The target is a type II toxin-antitoxin system RelE/ParE family toxin from Alphaproteobacteria.

Target sequence: MTRALKFRPAARRNVKRLAVFLGEAPESIADALIRKLENETDRLRRTPFIGRPLRDTPLREWITRYGRSAYVIRYTVSDKAVTIVRLWHGKENRPR

Starting minibinder sequence: MTNDEKIDLVEKIVKKAFKKAGIKDIPEEYDELEDDILILALKGEITPKTIEKQKKMVEKALKQ

Structure prediction before any mutation:
């Protein structure tokens, strides 16, 4: 059995704002992005420790890329759940 | 307190502070403020002092 996937209120607001943004994008791009994010959150449920720990907190971040954009999934892990705390659109790919 | 309980409490405090100001749907411009409050709460213990600080951080942001 895998952990449950939970979304906190802030994450739900982030998804709502993303949905509004995607309503202005070409449908094929919007569909691909939604599917990508669904796959990434489901992947975190199964392999929750792939995200990078955020400093001295219990938070982790998984960064995924789609096109020229980065999307950040911030979450916590417990024995029973992966809790998505934030999900947001990065402004641009960061050079490194 | 567990990390989930801390997160739940912080979100309730923040939501209540915005609701007191008449804001039910928190605008995107406050996303970083919410993150700052949450990160601070998760680094330590939740006390009456930290709760008051969280409320004041929201109140200060709304006066701008």
């Amino acid at each position: 059995m895998t952990r449950a996937l939970k979304f906190r209120p802030a994450a739900r607001r982030n998804v709502k704002r993303l949905a509004v943004f995607l309503g202005e994008a070409p449908e094929s791009i919007a569909d691909a992005l939604i599917r990508k994010l669904e796959n990434e959150t489901d992947r975190l449920r199964r392999t929750p420790f792939i995200g990078r720990p955020l400093r001295d907190t219990p938070l982790r971040e998984w960064i995924t890329r789609y096109g020229r954009s980065a999307y950040v999934i911030r979450y916590t892990v417990s024995d029973k759940a992966v809790t998505i705390v934030r999900l947001w659109h990065g402004k641009e790919n960061r050079p490194r | 307190m567990t990390n989930d309980e801390k997160i739940d409490l912080v979100e309730k405090i923040v939501k209540k502070a915005f609701k007191k100001a008449g804001i039910k749907d928190i605008p995107e411009e406050y996303d970083e403020l919410e993150d700052d409050i949450l990160i601070l709460a998760l680094k330590g213990e939740i006390t009456p002092k930290t709760i008051e600080k969280q409320k004041k951080m929201v109140e200060k942001a709304l006066k701008q």

All structures and effects on binding described here come from a structure prediction model, not from laboratory measurement.

What does I26F/D31R do to the starting binder? Its loop residue Ile26 rests against target Arg13 and makes a backbone hydrogen bond to Arg17, while its Asp31, in helix 2, forms salt bridges with target Arg17 and Arg86.

Prediction: The variant is predicted to bind worse, so the starting design remains the current lead. No reliable binding arrangement emerges. An arginine facing target arginines probably turns attraction into repulsion, although the phenylalanine may also contribute.

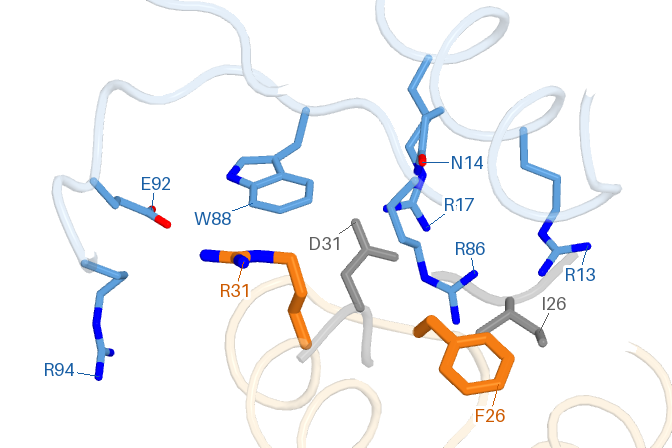
I26F/D31R near target Arg13, Arg17 and Arg86, with old side chains gray, new ones orange and target residues blue. Only one of the repeated predictions is pictured each time, with dashes for its possible hydrogen bonds; the text goes by what most predictions agree on, which may be fewer bonds.

How does I39F fare? Binder Ile39, in helix 2, only grazes target Thr57, Leu59 and Arg74.

Prediction: The predicted effect is neutral, and the mutation is not kept. The ring lies against target Leu54, Leu59 and Arg74. There seems to be room for it, but the added contact brings no evident benefit.

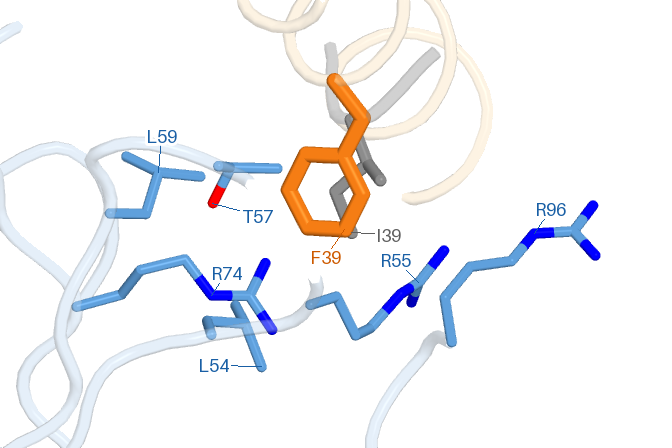
I39F with target Leu54, Thr57, Leu59 and Arg74.

What follows from L42K? In binder helix 2, Leu42 sits against target Pro58 and Leu59.

Prediction: The effect on predicted binding is strongly negative. The binder can no longer be placed with confidence. Pro58 and Leu59 offer a nonpolar surface, which probably cannot compensate a charged lysine for losing its surrounding water.

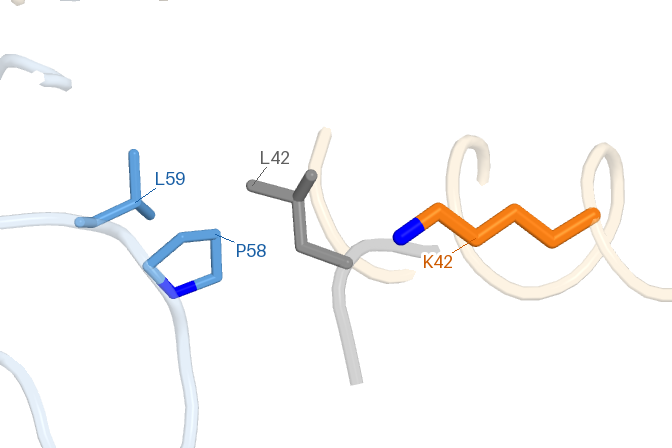
L42K beside target Pro58 and Leu59.

What about E34K/L42D? Binder Glu34, also in helix 2, forms a salt bridge with target Arg13, and binder Leu42 covers target Pro58 and Leu59.

Prediction: This pair is predicted to bind far worse, and it yields no dependable complex. Lysine would be expected to repel Arg13, while aspartate puts a charge against a nonpolar patch. Either could account for the loss.

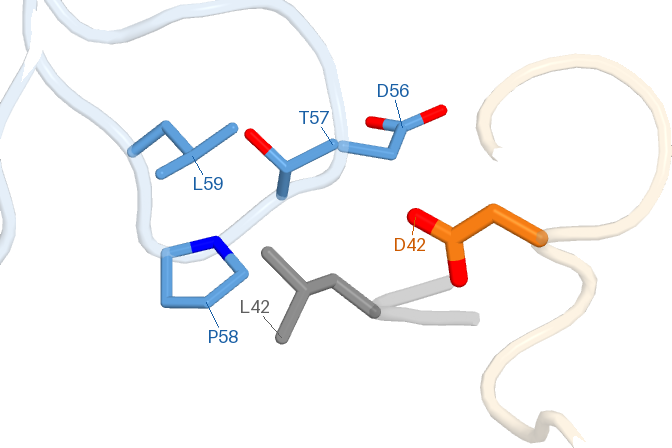
L42D beside the target loop from Asp56 to Leu59.

How does the binder respond to D31Y/E34I? Its Asp31 pairs with target Arg17 and Arg86, and its Glu34 with target Arg13.

Prediction: The predicted effect is large and negative. The binder's placement is too uncertain to assign contacts. Both mutations remove negative charge opposite a cluster of arginines, which is the likely cost, though their shares cannot be separated.

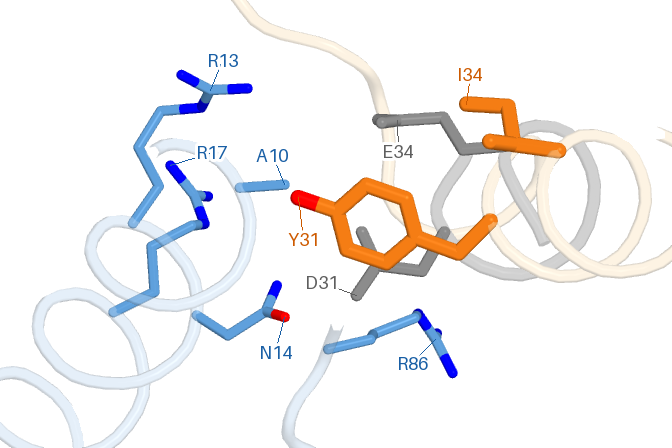
D31Y/E34I with target Arg13, Asn14, Arg17 and Arg86.

What is the result of E28D/E34W? Early in binder helix 2, Glu28 leans on target Arg17, while binder Glu34 has its salt bridge to target Arg13.

Prediction: The variant is predicted to bind worse, with no trustworthy arrangement on the target. E28D shortens a side chain but preserves its charge, whereas E34W swaps an acid for a bulky ring. That makes the tryptophan the likelier cause, without isolating it.

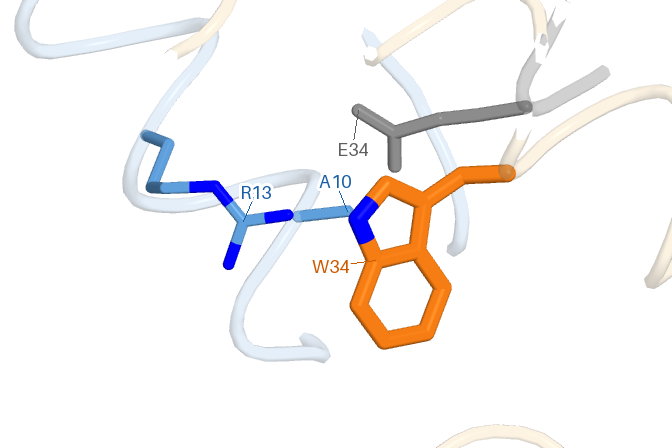
E34W near target Ala10 and Arg13.

Where does E11L/E34A leave the design? Glu11, in binder helix 1, lies against target Arg8 and Pro9, and binder Glu34 pairs with target Arg13.

Prediction: It is predicted to bind much worse, and the modelled complex is unreliable. Alanine is too small to crowd anything, so a missing charge is more plausible than a clash at position 34. Removing the acid beside Arg8 may matter as well.

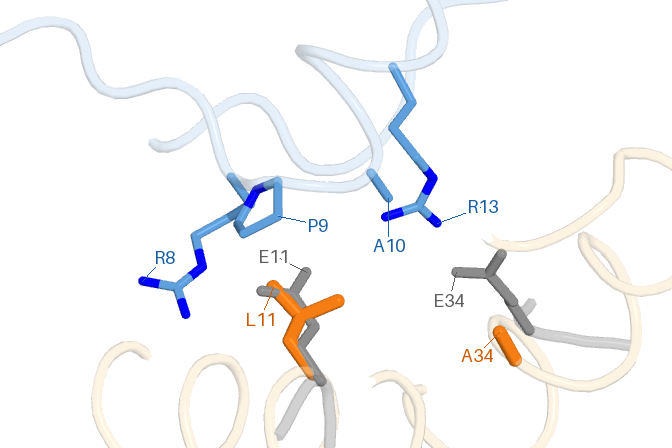
E11L/E34A with target Arg8, Pro9, Ala10 and Arg13.

What does I26Q do? In the binder's loop, Ile26 touches target Arg13 and has a backbone hydrogen bond to target Arg17.

Prediction: Predicted binding is about unchanged, so the starting design is still the current lead. Gln26 preserves those contacts and adds a hydrogen bond to Arg13, but binder Asp31 loses its salt bridge with target Arg86. The gain and the loss may offset each other.

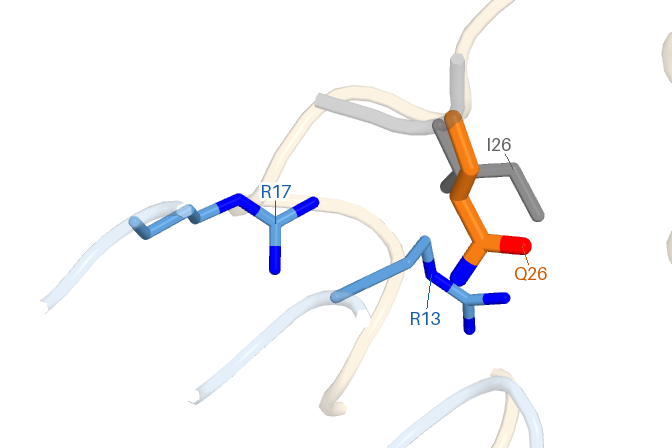
I26Q beside target Arg13 and Arg17.

How does N3D compare with the current lead? Asn3, near the start of binder helix 1, rests on target Pro58.

Prediction: The variant is predicted to bind better and becomes the current lead. Asp3 itself only brushes target Ser78, but the whole binder shifts. Its Ile7 gains contact with target Thr83, its Ile26 a backbone hydrogen bond to target Arg13, and its Asp35 a salt bridge with target Arg8. In exchange, binder Ile7 and Asp8 lose their contacts with Arg8, and binder Asp31 its salt bridge with target Arg17. Extra negative charge may suit this arginine-rich face, though the mutated residue's own contacts do not explain the gain.

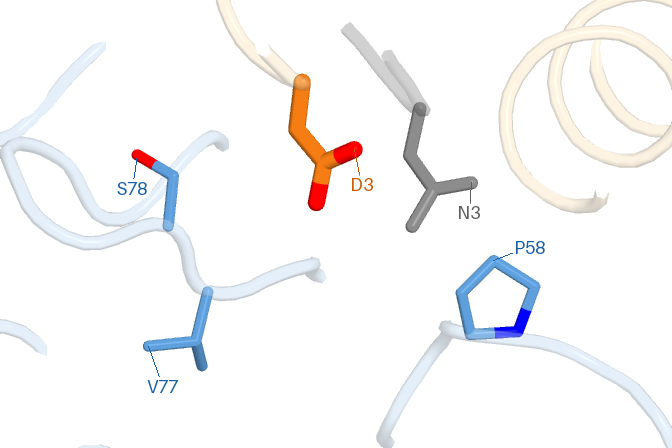
N3D with target Pro58, Val77 and Ser78.

What happens with I26L? Binder Ile26 now meets target Arg13 through both packing and a backbone hydrogen bond.

Prediction: The predicted effect is negative. Leu26 still touches Arg13, but the hydrogen bond disappears. Target Arg8 also loses its packing with binder Glu11 and Leu38 and its salt bridge with binder Asp35. Moving the side chain's branch point may nudge the loop enough to disturb the fit elsewhere.

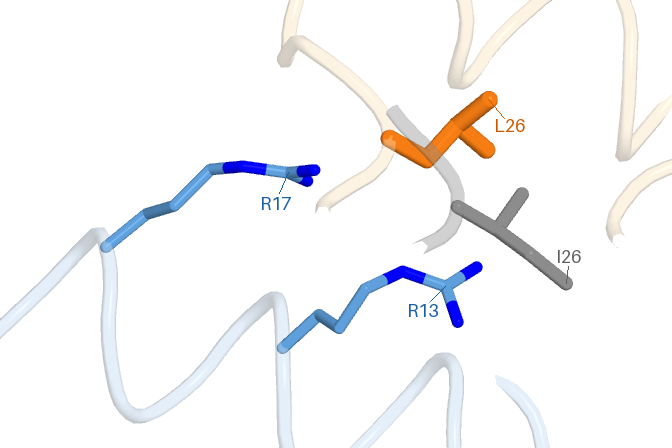
I26L beside target Arg13 and Arg17.

How does E34Y/K43H perform? Binder Glu34 pairs with target Arg13, and Lys43, farther along helix 2, donates a hydrogen bond to the backbone of target Asp56.

Prediction: This variant is predicted to bind far worse, with no convincing placement on the target. Tyrosine cannot supply the negative charge, and histidine may be too short to reach the target backbone. Both could contribute.

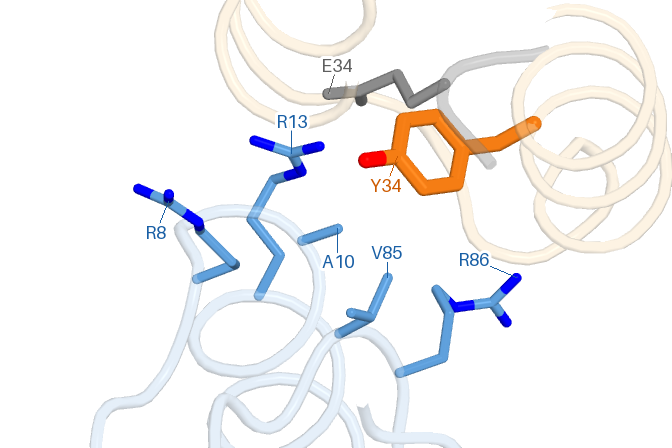
E34Y with target Arg8, Arg13, Val85 and Arg86.

What comes of E11D/D31E? Binder Glu11 lies against target Arg8 and Pro9 and forms a salt bridge with Arg8. Binder Asp31 hydrogen bonds to target Asn14 and touches Arg86.

Prediction: The predicted effect is positive, and both mutations join N3D in the current lead. Asp11 retains the Arg8 salt bridge and the Pro9 contact. Glu31 keeps the old contacts and adds salt bridges with target Arg13, Arg17 and Arg86. Net charge is unchanged, so better reach into the arginine cluster is a plausible reason, although neither mutation is tested alone.

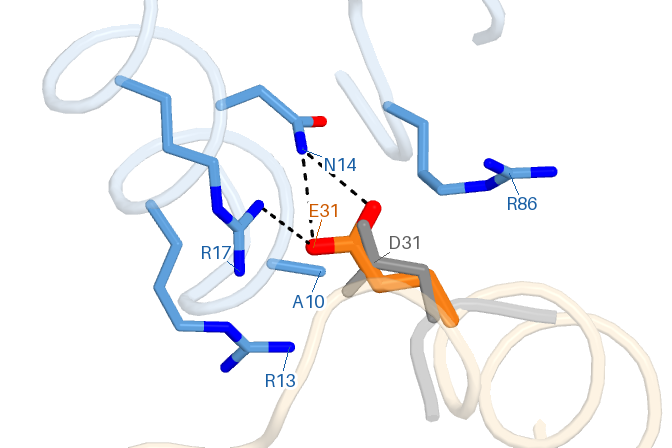
D31E among target Arg13, Asn14, Arg17 and Arg86.

What is the effect of D36N/L42I? In binder helix 2, Asp36 forms a salt bridge with target Arg96, and Leu42 rests on target Pro58.

Prediction: The pair is predicted to bind much worse. Asn36 has no lasting contact with the target, while Ile42 still meets Pro58, and binder Glu34 gains a salt bridge with target Arg86. Losing the link to Arg96 is the most visible explanation, but isoleucine's different shape and lower preference for helices may also count.

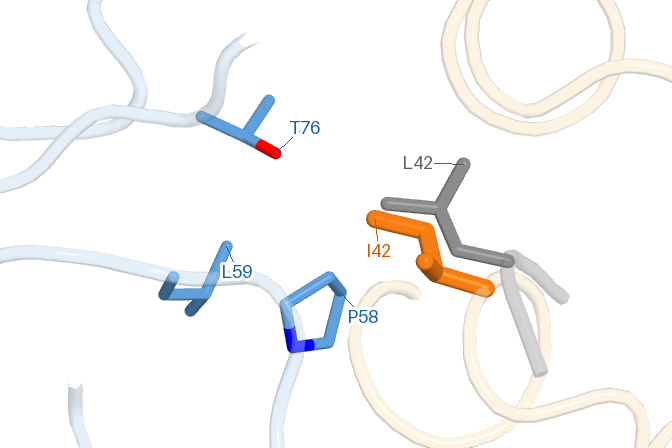
L42I with target Pro58, Leu59 and Thr76.

What does E34M do on its own? Binder Glu34 is paired with target Arg13 in the current lead.

Prediction: The predicted effect is strongly negative. The salt bridge is gone, and Met34 merely skims target Arg8. This variant isolates position 34 and suggests that a long, flexible side chain is not enough without the charge. That reading fits the earlier paired mutations to lysine, isoleucine, tryptophan, alanine and tyrosine.

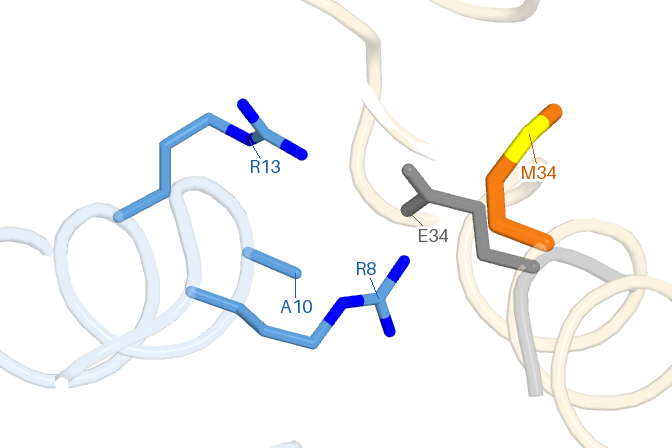
E34M near target Arg8, Ala10 and Arg13.

How does I39V turn out? Binder Ile39 now nestles against target Thr57, Pro58 and Leu59.

Prediction: The variant is predicted to bind about as well as the current lead, which keeps its isoleucine. Valine reaches the same target residues. Together with I39F, this suggests that the site accepts nonpolar side chains of several sizes.

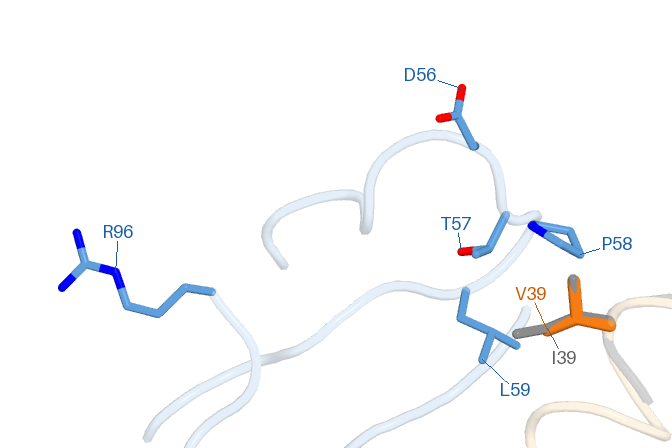
I39V beside target Thr57, Pro58 and Leu59.

What follows from P27A/D35Y? Pro27, in the binder's loop, lightly touches target Arg17. Binder Asp35, in helix 2, forms salt bridges with target Arg8, Arg74 and Arg86 and also lies against Arg86.

Prediction: The variant is predicted to bind worse. Ala27 makes no persistent contact. Tyr35 fits against target Leu59, Arg86, Trp88 and Pro95 and hydrogen bonds to Arg74. Binder Asp3 and Ile7 gain contact with target Pro58 and Thr76 respectively, and binder Glu31 gains a backbone hydrogen bond to Arg86. However, the salt bridges of binder positions 34 and 35 vanish, as does the bond from binder Lys43 to target Asp56. The new packing probably cannot repay those losses, and removing proline may also loosen the loop.

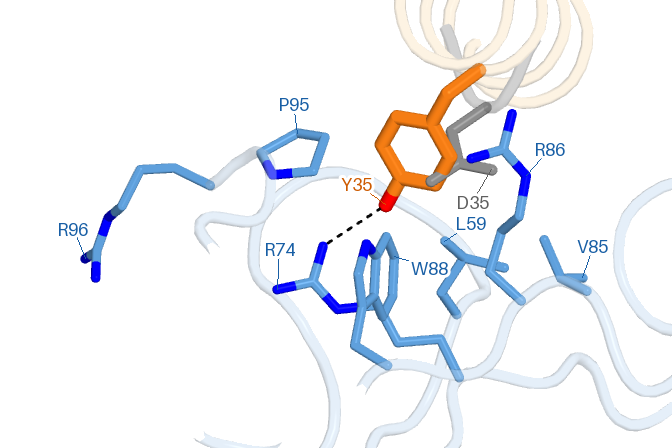
D35Y among target Leu59, Arg74, Arg86, Trp88 and Pro95.

How does the design respond to E32D/D35E? Glu32, in binder helix 2, hardly reaches target Arg86, while binder Asp35 pairs with target Arg8, Arg74 and Arg86.

Prediction: The predicted effect is positive, and the current lead takes on both mutations. Asp32 forms a salt bridge with Arg86. Glu35 pairs with target Arg74, Arg86 and Arg96, giving up Arg8, and lies along Leu59, Arg74 and Arg86. Binder Glu31 stops packing against Arg86. The swapped lengths probably position the same charges better, but the credit belongs to the pair.

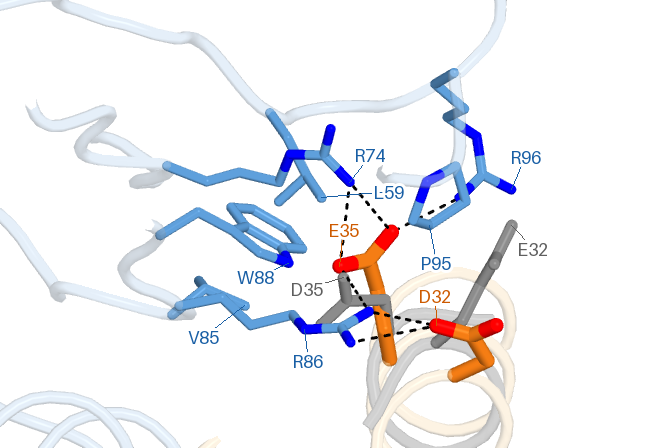
E32D/D35E with target Leu59, Arg74, Arg86 and Arg96.

What does D11Q/I39W do? Binder Asp11 pairs with target Arg8 and touches Pro9, while binder Ile39 sits against target Thr57, Pro58 and Leu59.

Prediction: This variant is predicted to bind far worse, and its position on the target is unresolved. Glutamine cannot form the salt bridge, and tryptophan may be too large even for a site that accepted phenylalanine in the starting design. The causes cannot be told apart.

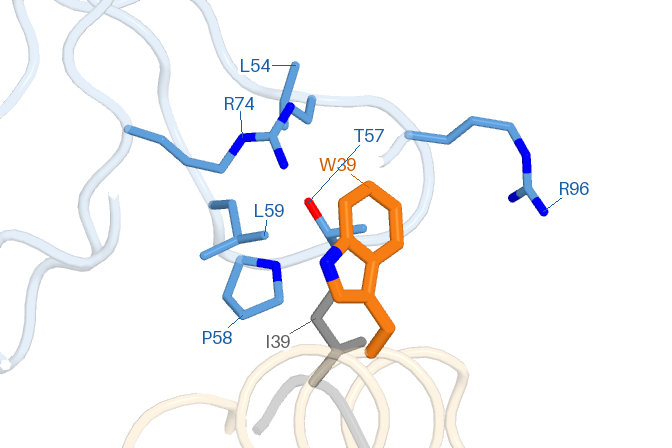
I39W with target Leu54, Thr57, Pro58 and Leu59.

The best design overall carries N3D/E11D/D31E/E32D/D35E. It is predicted to bind far better than the starting design, and its interface is modelled with confidence.

Final sequence: MTDDEKIDLVDKIVKKAFKKAGIKDIPEEYEDLEEDILILALKGEITPKTIEKQKKMVEKALKQ

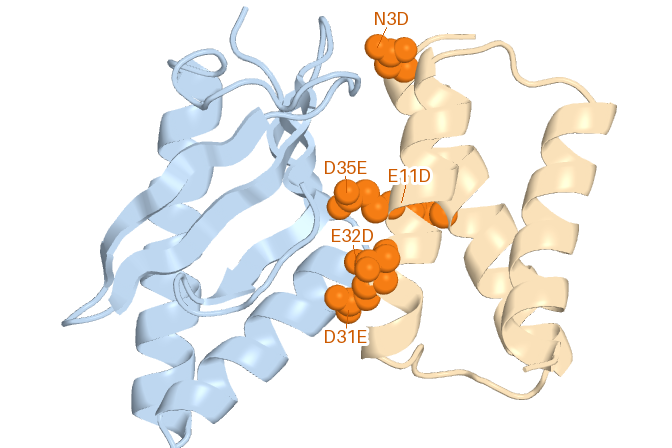
The whole final complex, with the target pale blue, the binder pale orange and side chains that differ from the start as orange spheres.

Against this target, the predictions favor an acidic helix 2 whose side chains are the right length to meet the target's arginines. Binder Glu34, paired with target Arg13, has the clearest individual support. Binder Glu31 meets target Arg13, Asn14 and Arg86, and binder Glu35 meets target Arg74, Arg86 and Arg96. Around them, binder Glu28, Asp32 and Asp36 pair with target Arg17, Arg86 and Arg96 respectively. In helix 1, Asp11 engages target Arg8, and aspartate is favored at position 3 despite little direct contact. The preferences for glutamate at 31 and 35 and for aspartate at 11 and 32 rest on paired mutations.

The predictions also favor nonpolar contacts beside these charges: binder Ile7 against target Arg8 and Thr83, binder Leu38 against target Arg8 and Val85, and binder Ile39 and Leu42 on the target loop around Pro58. Position 39 tolerates valine or phenylalanine, whereas position 42 is best left as leucine. Ile26 is worth keeping, since glutamine offers no predicted gain and leucine a loss. The changes to avoid are removing or reversing the interface acids, putting a charge at position 42, and trading salt bridges for aromatic bulk.